The target is a DUF4843 domain-containing protein from Bacteroidales.

Target sequence: MKKMTIILSFLTCVLLSSTCEKDKDKHDLIMFTNNSSELIYVRGSWEYPDTAINFSNPALAGDFYKVAANTSDDPLRLQDTYEGRFEQFEKVMVFVFDAQVLETTPWDTVKAKYLVLKRYDLSLQDLESMNWTITYP

Starting minibinder: SEEEIRKFIEEAEKYIEELNEKLEKGEELAYDLVFERLGYNIHKTNRLIKDLEENPGPNAEELIKRLKKLKEELLKAAIKVIIRVLKEEEENQ

Predicted structure:
């Protein structure tokens, strides 16, 4: 069931992507500045207010969700826009994980013990006020 | 810039190669992560093609051809993953 939902969402976005000329004023990513000395993984969730970890281990996607120590990157990329998502969702939750933990700890343990360094619960207004950039910590 | 576009193409091509390798070996896939990355890469490819068509640089024709080829390869990879999901769903019945 969930796998089919993922496929349908993907196909819908592919079919609609050609209509996005005016999307230049819209945001399909959030910049993330990692001011810590640790390598981290960053992943978003639209399940707010359900704060459980409901996604696959971001370490499985290589560098796509990584943010190196003392650098900025864009680990929160969408195939549509955040403005569009906020028409249906109140907040995006942004989870920050220690890379060593994700790479060495079974994912079920990470989920069960909630081994999250930080979680941001952000509205559209929050993101606008932050100029679409999260600064960690 | 043209350098950023070339870097994007190279990174996307590398990802497709890695994904195809996992498919061939039968390795487990995190489908939500796979479709998120494929979807984003297709989306960005479409945007870059439109940007180059509206404001061409000296190498726009070459880059558009590479991006159209990349889009084909992304869609082919997505089809392979979809087929694998459908086979898994059939086995669960």
């Amino acid at each position: 069931m969930k796998k089919m939902t993922i496929i349908l969402s993907f196909l819908t976005c592919v079919l609609l992507s050609s209509t996005c000329e005016k999307d230049k004023d819209k945001h399909d990513l959030i910049m993330f500045t990692n001011n810590s000395s640790e390598l981290i993984y960053v992943r978003g969730s639209w399940e707010y207010p359900d704060t459980a970890i409901n996604f696959s281990n971001p370490a499985l996607a290589g560098d796509f969700y990584k943010v190196a120590a003392n650098t900025s990157d864009d680990p929160l990329r969408l195939q549509d826009t955040y403005e569009g998502r906020f028409e249906q969702f109140e907040k995006v939750m942004v989870f920050v994980f220690d890379a060593q933990v994700l790479e060495t700890t079974p994912w079920d343990t990470v989920k069960a013990k909630y081994l999250v360094l930080k979680r941001y619960d952000l509205s559209l207004q929050d993101l606008e006020s932050m100029n679409w950039t999260i600064t960690y910590p | 810039s043209e350098e950023e576009i070339r870097k994007f193409i190279e990174e996307a091509e590398k990802y497709i190669e890695e994904l195809n390798e996992k498919l061939e070996k039968g390795e487990e896939l995190a489908y939500d992560l796979v479709f998120e990355r494929l979807g984003y890469n297709i989306h960005k490819t479409n945007r870059l093609i439109k940007d180059l068509e509206e404001n061409p640089g000296p190498n726009a024709e070459e880059l558009i051809k590479r991006l159209k080829k990349l889009k084909e390869e992304l869609l082919k990879a997505a089809i392979k993953v979809i087929i694998r999901v459908l086979k898994e769903e059939e086995e669960n019945q």

All structures and binding changes here are computed predictions, not measurements.

The first round changes the binder's lysine 50 to methionine, on helix 2, and arginine 84 to glutamine, on helix 3. Neither original residue has a steady contact with the target. With these substitutions, predicted binding is better, and the variant becomes the incumbent. Met50 settles against the target's Cys20, while Gln84 makes no lasting contact. The new nonpolar contact is the likelier cause, though the two changes are not tested apart.

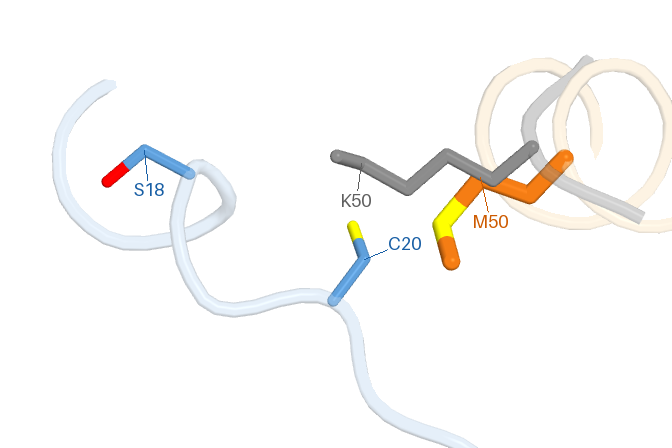
Lysine 50 to methionine near target Ser18 and Cys20, with the old side chain gray, the new one orange and target residues blue. Dashes in these pictures mark polar contacts in a single prediction; the description keeps to bonds found in a majority of the models.

Round two changes glutamate 36 to aspartate and asparagine 41 to tyrosine, both on helix 2. Glu36 forms a salt bridge with target Arg43 and hydrogen-bonds to and rests on target Tyr65; Asn41 has no steady partner. Predicted affinity goes up, and both substitutions are kept. The shorter Asp36 preserves both polar links, and Tyr41 reaches target Phe64, plausibly adding a useful aromatic contact.

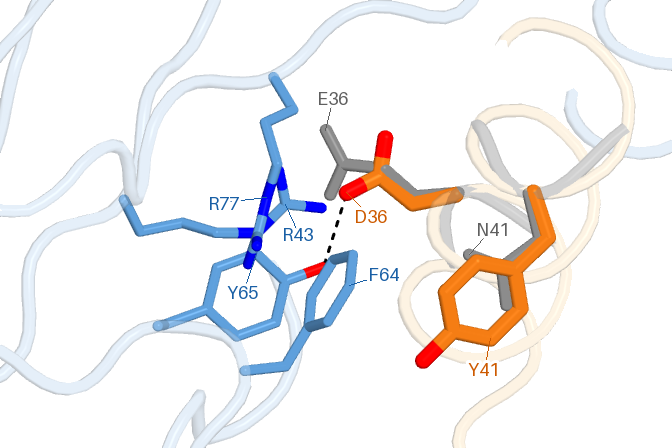
Glutamate 36 to aspartate and asparagine 41 to tyrosine, with target Arg43, Phe64, Tyr65 and Arg77.

Next come alanine 30 to proline, tyrosine 40 to tryptophan and lysine 68 to arginine. Ala30, in a loop, grazes target Ser56 and Leu60, Tyr40 lies against target Phe64 and Arg77, and Lys68 has no stable contact. With all three in place, the binder is predicted to outbind the incumbent and replaces it. Trp40 keeps both partners and adds target Asp28, Leu29 and Leu78, so its larger ring probably fills this site better. Pro30 rests on target Leu60 and may also help, while Arg68 finds no partner. Met50 now meets target Glu21 and Lys22, and Asp32 loses its salt bridge to target Arg43.

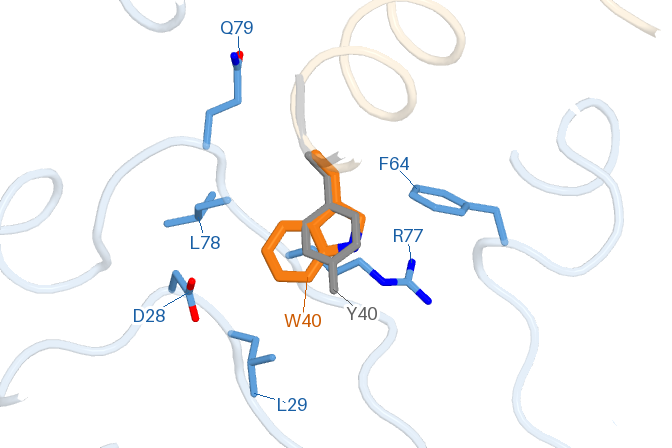
Tyrosine 40 to tryptophan among target Asp28, Leu29, Phe64, Arg77 and Leu78.

Round four tries tryptophan 40 to glutamine, isoleucine 42 to tryptophan and aspartate 51 to glutamate. Besides Trp40's broad patch, this involves Ile42's contact with target Phe10 and Asp51's salt bridge to target Lys24. The complex is predicted to form less readily, so the incumbent stays. Gln40 hydrogen-bonds to the target's Arg77 backbone but gives up Asp28, Leu29 and Leu78. Trp42 shifts to target Val14 and Ser17, and Glu51 loses the bridge. The new hydrogen bonds apparently do not repay these losses.

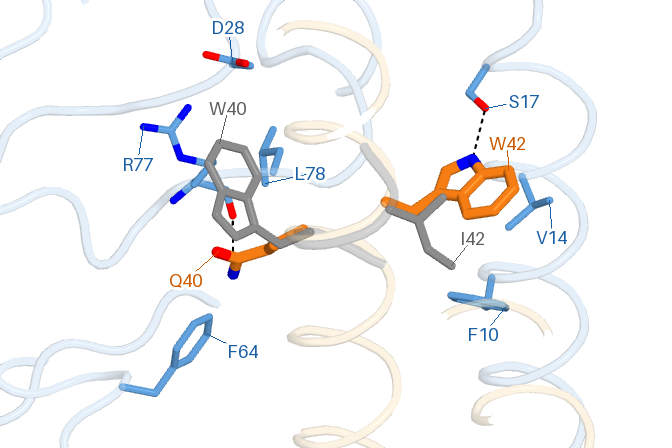
Tryptophan 40 to glutamine and isoleucine 42 to tryptophan, with target Phe10, Val14, Ser17, Phe64 and Arg77.

Round five changes arginine 37 to lysine and leucine 75 to isoleucine. Arg37 hydrogen-bonds to the target's Ala61 backbone and lies against its Phe64, while Leu75, on helix 3, brushes target Val14. The pair appears to impair predicted binding and is dropped. Lys37 keeps both interactions, Ile75 has none, and Tyr41 slips off target Phe64. The contacts offer only a partial explanation.

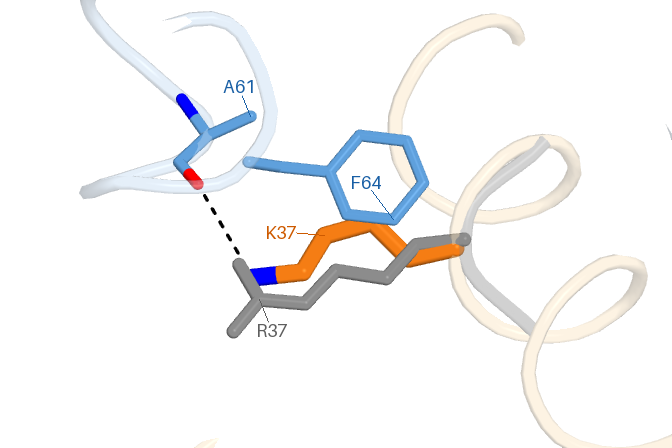
Arginine 37 to lysine beside target Ala61 and Phe64.

Round six brings leucine 33 to isoleucine and glycine 39 to aspartate. Leu33 sits against target Ser56 and Tyr65, and Gly39 only skims target Phe10 and Gln79. If both are made, predicted binding is far poorer, and the incumbent holds. Ile33 retains its partners, while Asp39 presses on target Phe10 and hydrogen-bonds to Gln79. Trp40 and Tyr41 both lose contacts, suggesting that a charged side chain crowds a spot where glycine lets the helix lie close.

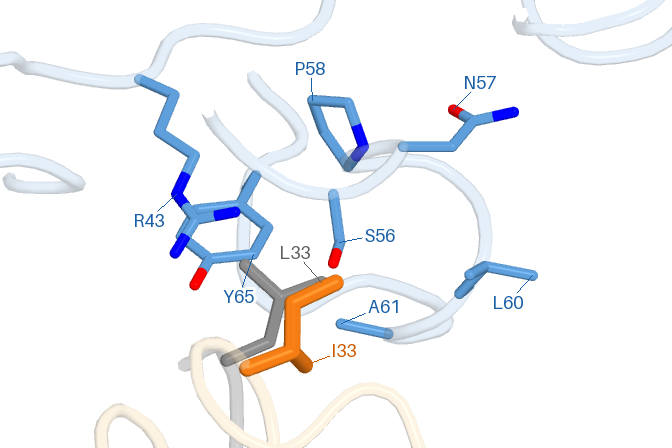
Leucine 33 to isoleucine near target Ser56, Ala61 and Tyr65.

Round seven changes arginine 37 to tyrosine and isoleucine 82 to glutamine. Arg37 supplies the bond to the target's Ala61 backbone, and Ile82, on helix 3, touches target Ile7. Predicted affinity falls sharply, and neither is kept. Tyr37 still meets target Phe64 but loses the hydrogen bond. Gln82 puts a polar amide against target Ile7 and Leu11, probably a poor match for that greasy surface.

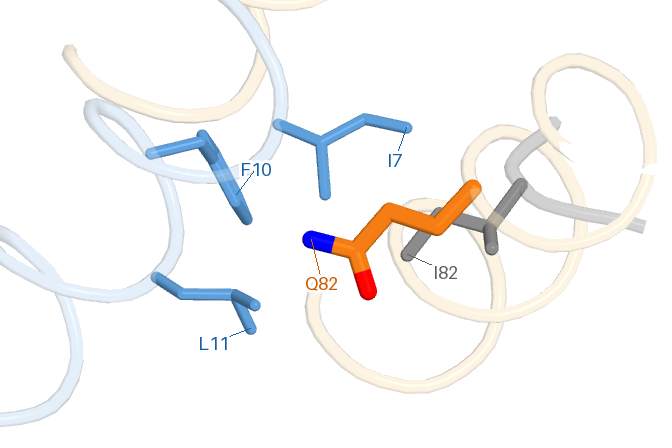
Isoleucine 82 to glutamine beside target Ile7, Phe10 and Leu11.

Round eight combines leucine 38 to glutamate, asparagine 46 to aspartate and isoleucine 82 to alanine. Leu38 is at the edge of target Phe10, Asn46 hydrogen-bonds to target Ser17 and touches Glu21, and Ile82 covers target Ile7. The variant is predicted to underperform the incumbent and is set aside. Glu38 brings charge against target Phe10, Asp46 keeps Ser17 but leaves the like-charged Glu21, and Ala82 offers Ile7 less surface. Any of these could contribute.

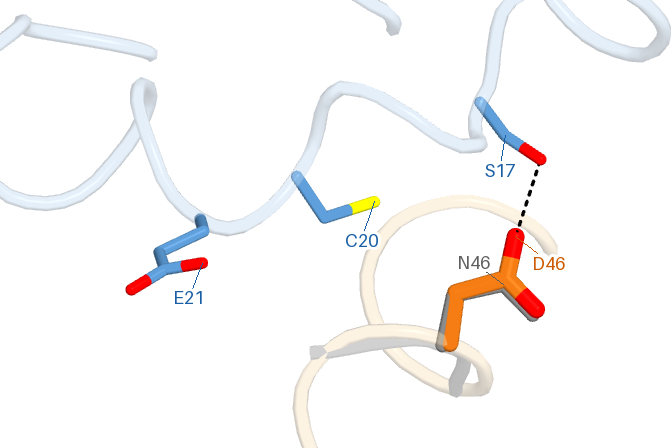
Asparagine 46 to aspartate near target Ser17, Cys20 and Glu21.

Round nine changes aspartate 36 to glutamate, tryptophan 40 to tyrosine and methionine 50 to aspartate. The outgoing residues engage the target at Arg43 and Tyr65, around Phe64, and at Glu21 and Lys22, respectively. The modelled complex forms less readily, leaving the incumbent in place. Glu36 keeps the polar links, but Tyr40 reaches only target Phe64 and Arg77, and Asp50 has no steady contact. Lost packing is the likely cost.

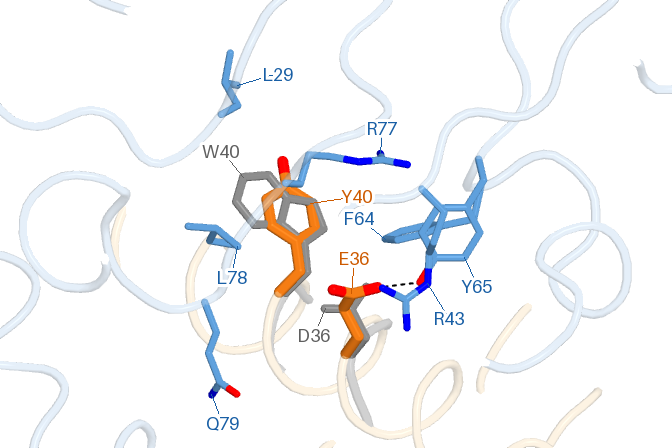
Tryptophan 40 to tyrosine and aspartate 36 to glutamate, with target Arg43, Phe64, Tyr65 and Arg77.

Round ten tries aspartate 32 to threonine and arginine 37 to tryptophan. Asp32 hydrogen-bonds to both the side chain and backbone of target Ser56, and Arg37 contacts target Ala61 and Phe64. The pair is predicted to weaken binding and is not retained. The binder shifts position, with Thr32 meeting target Ile6 and Arg43, and Trp37 spreading over target Phe64, Tyr65, Pro75 and Arg77. Asp36 loses both polar links, so the new contacts seem to come at the expense of better ones.

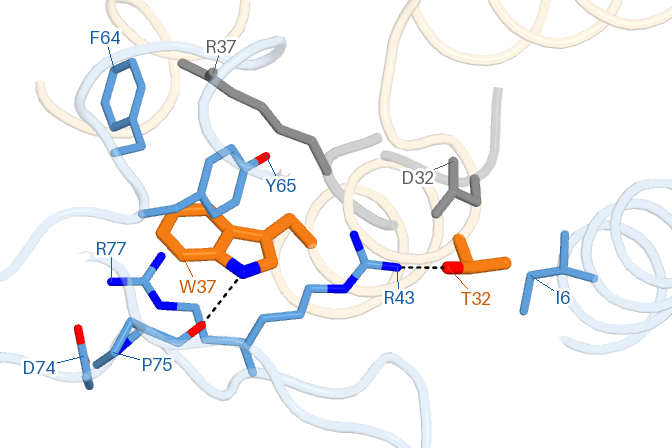
Arginine 37 to tryptophan and aspartate 32 to threonine, with target Ile6, Arg43, Phe64, Tyr65 and Pro75.

Round eleven pairs aspartate 36 to glutamate with arginine 37 to proline, at the neighbors that hold target Arg43, Tyr65, Ala61 and Phe64. Binding is expected to be poorer, so the incumbent remains. Glu36 keeps its position's partners, but Pro37 cannot bond to the target's Ala61 backbone. Proline may also distort helix 2.

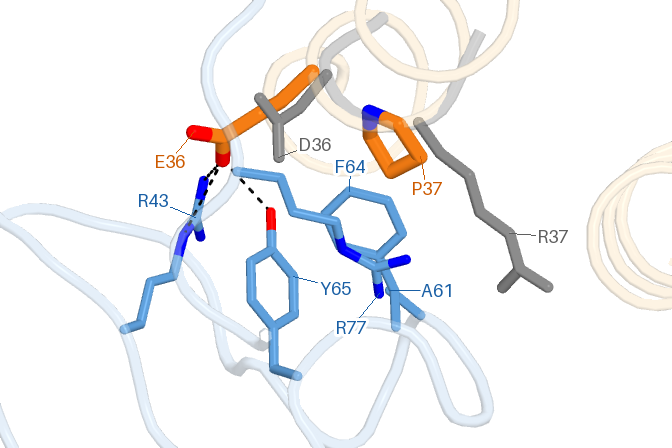
Aspartate 36 to glutamate and arginine 37 to proline, with target Arg43, Ala61, Phe64 and Tyr65.

Round twelve changes phenylalanine 35 to leucine, histidine 43 to tyrosine and arginine 47 to lysine. Phe35 covers target Ile6, Ile7 and Phe10, His43 hydrogen-bonds to target Asp28 and the Gln79 backbone, and Arg47 forms a salt bridge with that same Asp28. Predicted affinity goes down, and the set is discarded. Lys47 keeps the bridge, but Leu35 loses target Ile7, and Tyr43 loses the backbone bond while reaching target Asp80. Similar chemistry in a different shape seems to fit less well.

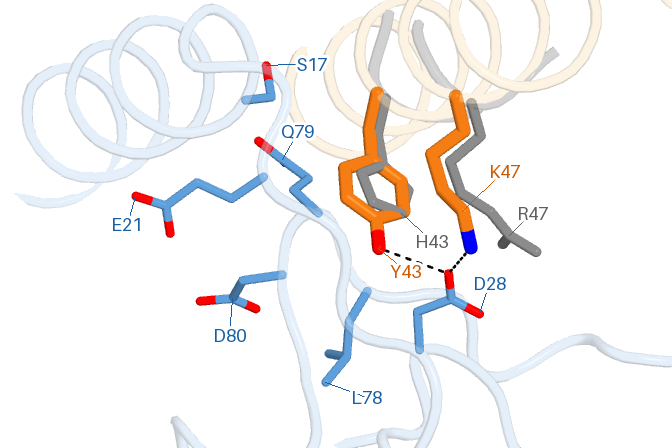
Histidine 43 to tyrosine and arginine 47 to lysine near target Asp28, Gln79 and Asp80.

Round thirteen makes aspartate 32 to serine and arginine 47 to tyrosine, replacing the partners of target Ser56 and Asp28. The variant is predicted to fall far short of the incumbent and is dropped. The model cannot place it reliably, so its contacts are unknown. Removing two well-separated polar anchors at once may be the reason.

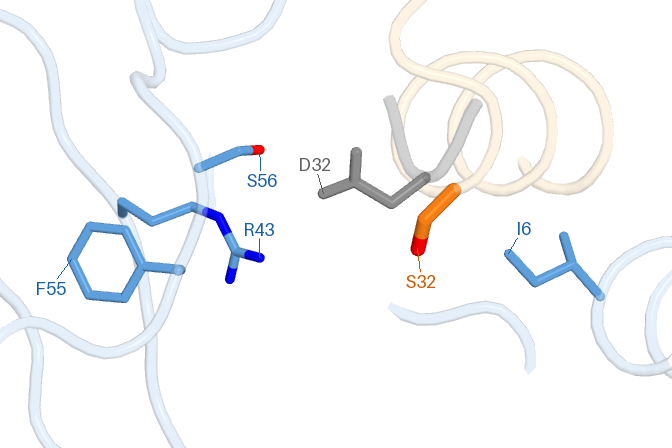
Aspartate 32 to serine, with target Ile6, Arg43, Phe55 and Ser56.

Round fourteen changes proline 30 to asparagine, aspartate 36 to glutamate and tryptophan 40 to tyrosine. Pro30 touches target Leu60, Asp36 holds target Arg43 and Tyr65, and Trp40 spans its broad patch. The complex is expected to form less readily, and the incumbent stands. Asn30 moves to target Ser56, Glu36 keeps the polar links, and Tyr40 again misses target Asp28, Leu29 and Leu78. This supports the case for tryptophan without isolating it.

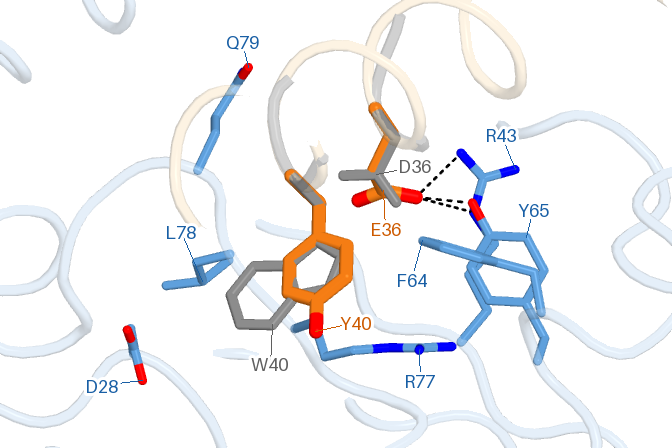
Tryptophan 40 to tyrosine and aspartate 36 to glutamate near target Asp28, Arg43, Phe64, Tyr65 and Leu78.

Round fifteen tries aspartate 36 to methionine, arginine 37 to phenylalanine and valine 85 to leucine. The first two residues bond to target Arg43, Tyr65 and Ala61, while Val85 rests on target Lys3 and Ile7. The trio greatly impairs predicted binding and is not kept. Leu85 retains its partners, and Met36 and Phe37 both lie against target Phe64, but their predecessors' salt bridge and hydrogen bonds are gone. Nonpolar contact seems a poor replacement here.

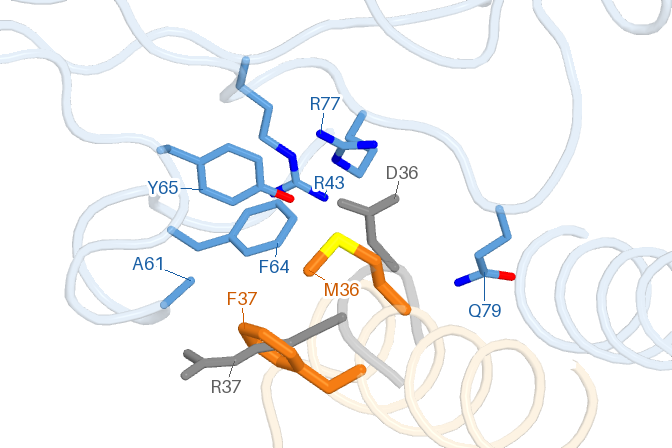
Aspartate 36 to methionine and arginine 37 to phenylalanine, with target Arg43, Ala61, Phe64 and Tyr65.

Round sixteen changes aspartate 32 to phenylalanine, arginine 47 to isoleucine and glutamate 89 to tryptophan. The originals bond to target Ser56, Asp28 and Lys3, respectively. Predicted binding is much poorer, and the incumbent is unchanged. No trustworthy arrangement emerges, as in round thirteen, which again suggests that at least one of Asp32 and Arg47 helps locate the binder.

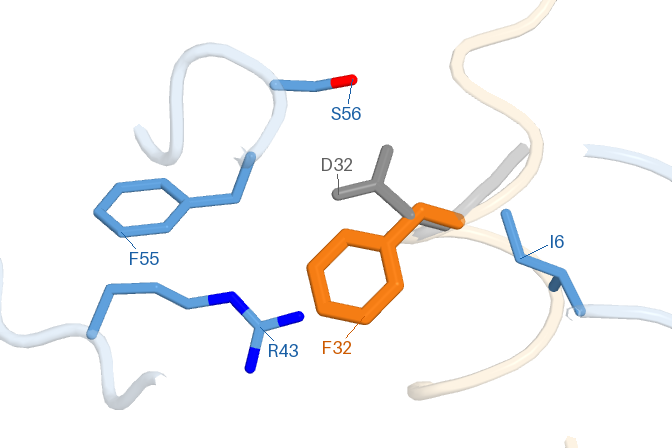
Aspartate 32 to phenylalanine, laid onto the earlier design's pose, with target Ile6, Arg43, Phe55 and Ser56.

Round seventeen combines phenylalanine 35 to lysine, glycine 39 to alanine and tyrosine 41 to phenylalanine. Phe35 covers target Ile6, Ile7 and Phe10, Gly39 lies near target Phe10 and Gln79, and Tyr41 touches target Phe64. Predicted affinity drops steeply, and the variant is set aside. Lys35 keeps only target Phe10, Ala39 meets target Gln79, and Phe41 has no steady contact. Ile42 and Ala78 also leave target Phe10, so charge or crowding probably disrupts this hydrophobic cluster.

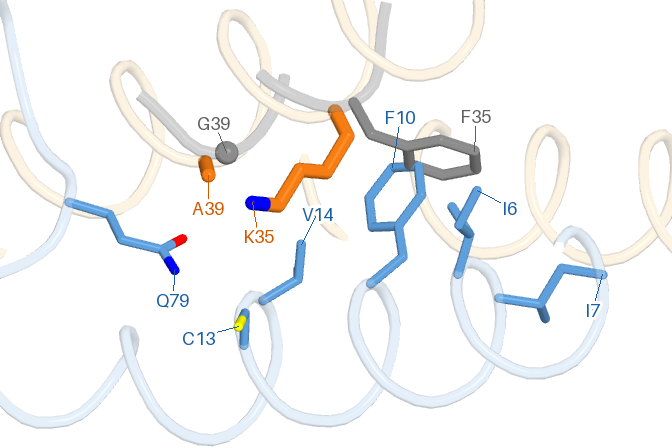
Phenylalanine 35 to lysine and glycine 39 to alanine, with target Ile6, Ile7, Phe10 and Gln79.

The best design is the one from round three, carrying Pro30, Asp36, Trp40, Tyr41, Met50, Arg68 and Gln84. Its interface is modelled with confidence, and its predicted binding is far better than the starting design's.

Final sequence: SEEEIRKFIEEAEKYIEELNEKLEKGEELPYDLVFDRLGWYIHKTNRLIMDLEENPGPNAEELIKRLRKLKEELLKAAIKVIIQVLKEEEENQ

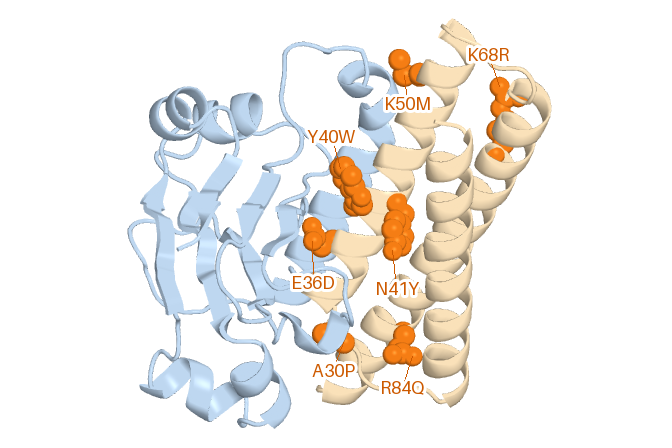
The whole final complex, with the target pale blue, the binder pale orange and side chains that differ from the start as orange spheres.

The predictions favor a binder whose helix 2 combines packing with precise polar links, though every substitution was tested in company. The target's Ile6, Ile7 and Phe10 suit nonpolar partners: Phe35 and Ile42, backed by Ala78, Ile82 and Val85 on helix 3. The patch around target Phe64 favors tryptophan at binder position 40 with Tyr41 alongside, and the variants that add Pro30 and Met50 at the edges also fare better.

The favored polar pairings, binder first, are Asp32 with Ser56, an acid at 36 with Arg43 and Tyr65, Arg37 with the Ala61 backbone, and His43 and Arg47 with Asp28. Further acids meet target Lys3 and Lys24. The predictions argue against enlarging Gly39, shrinking Trp40, putting charged or polar groups on the target's hydrophobic helix face, and trading the polar anchors for hydrophobic bulk.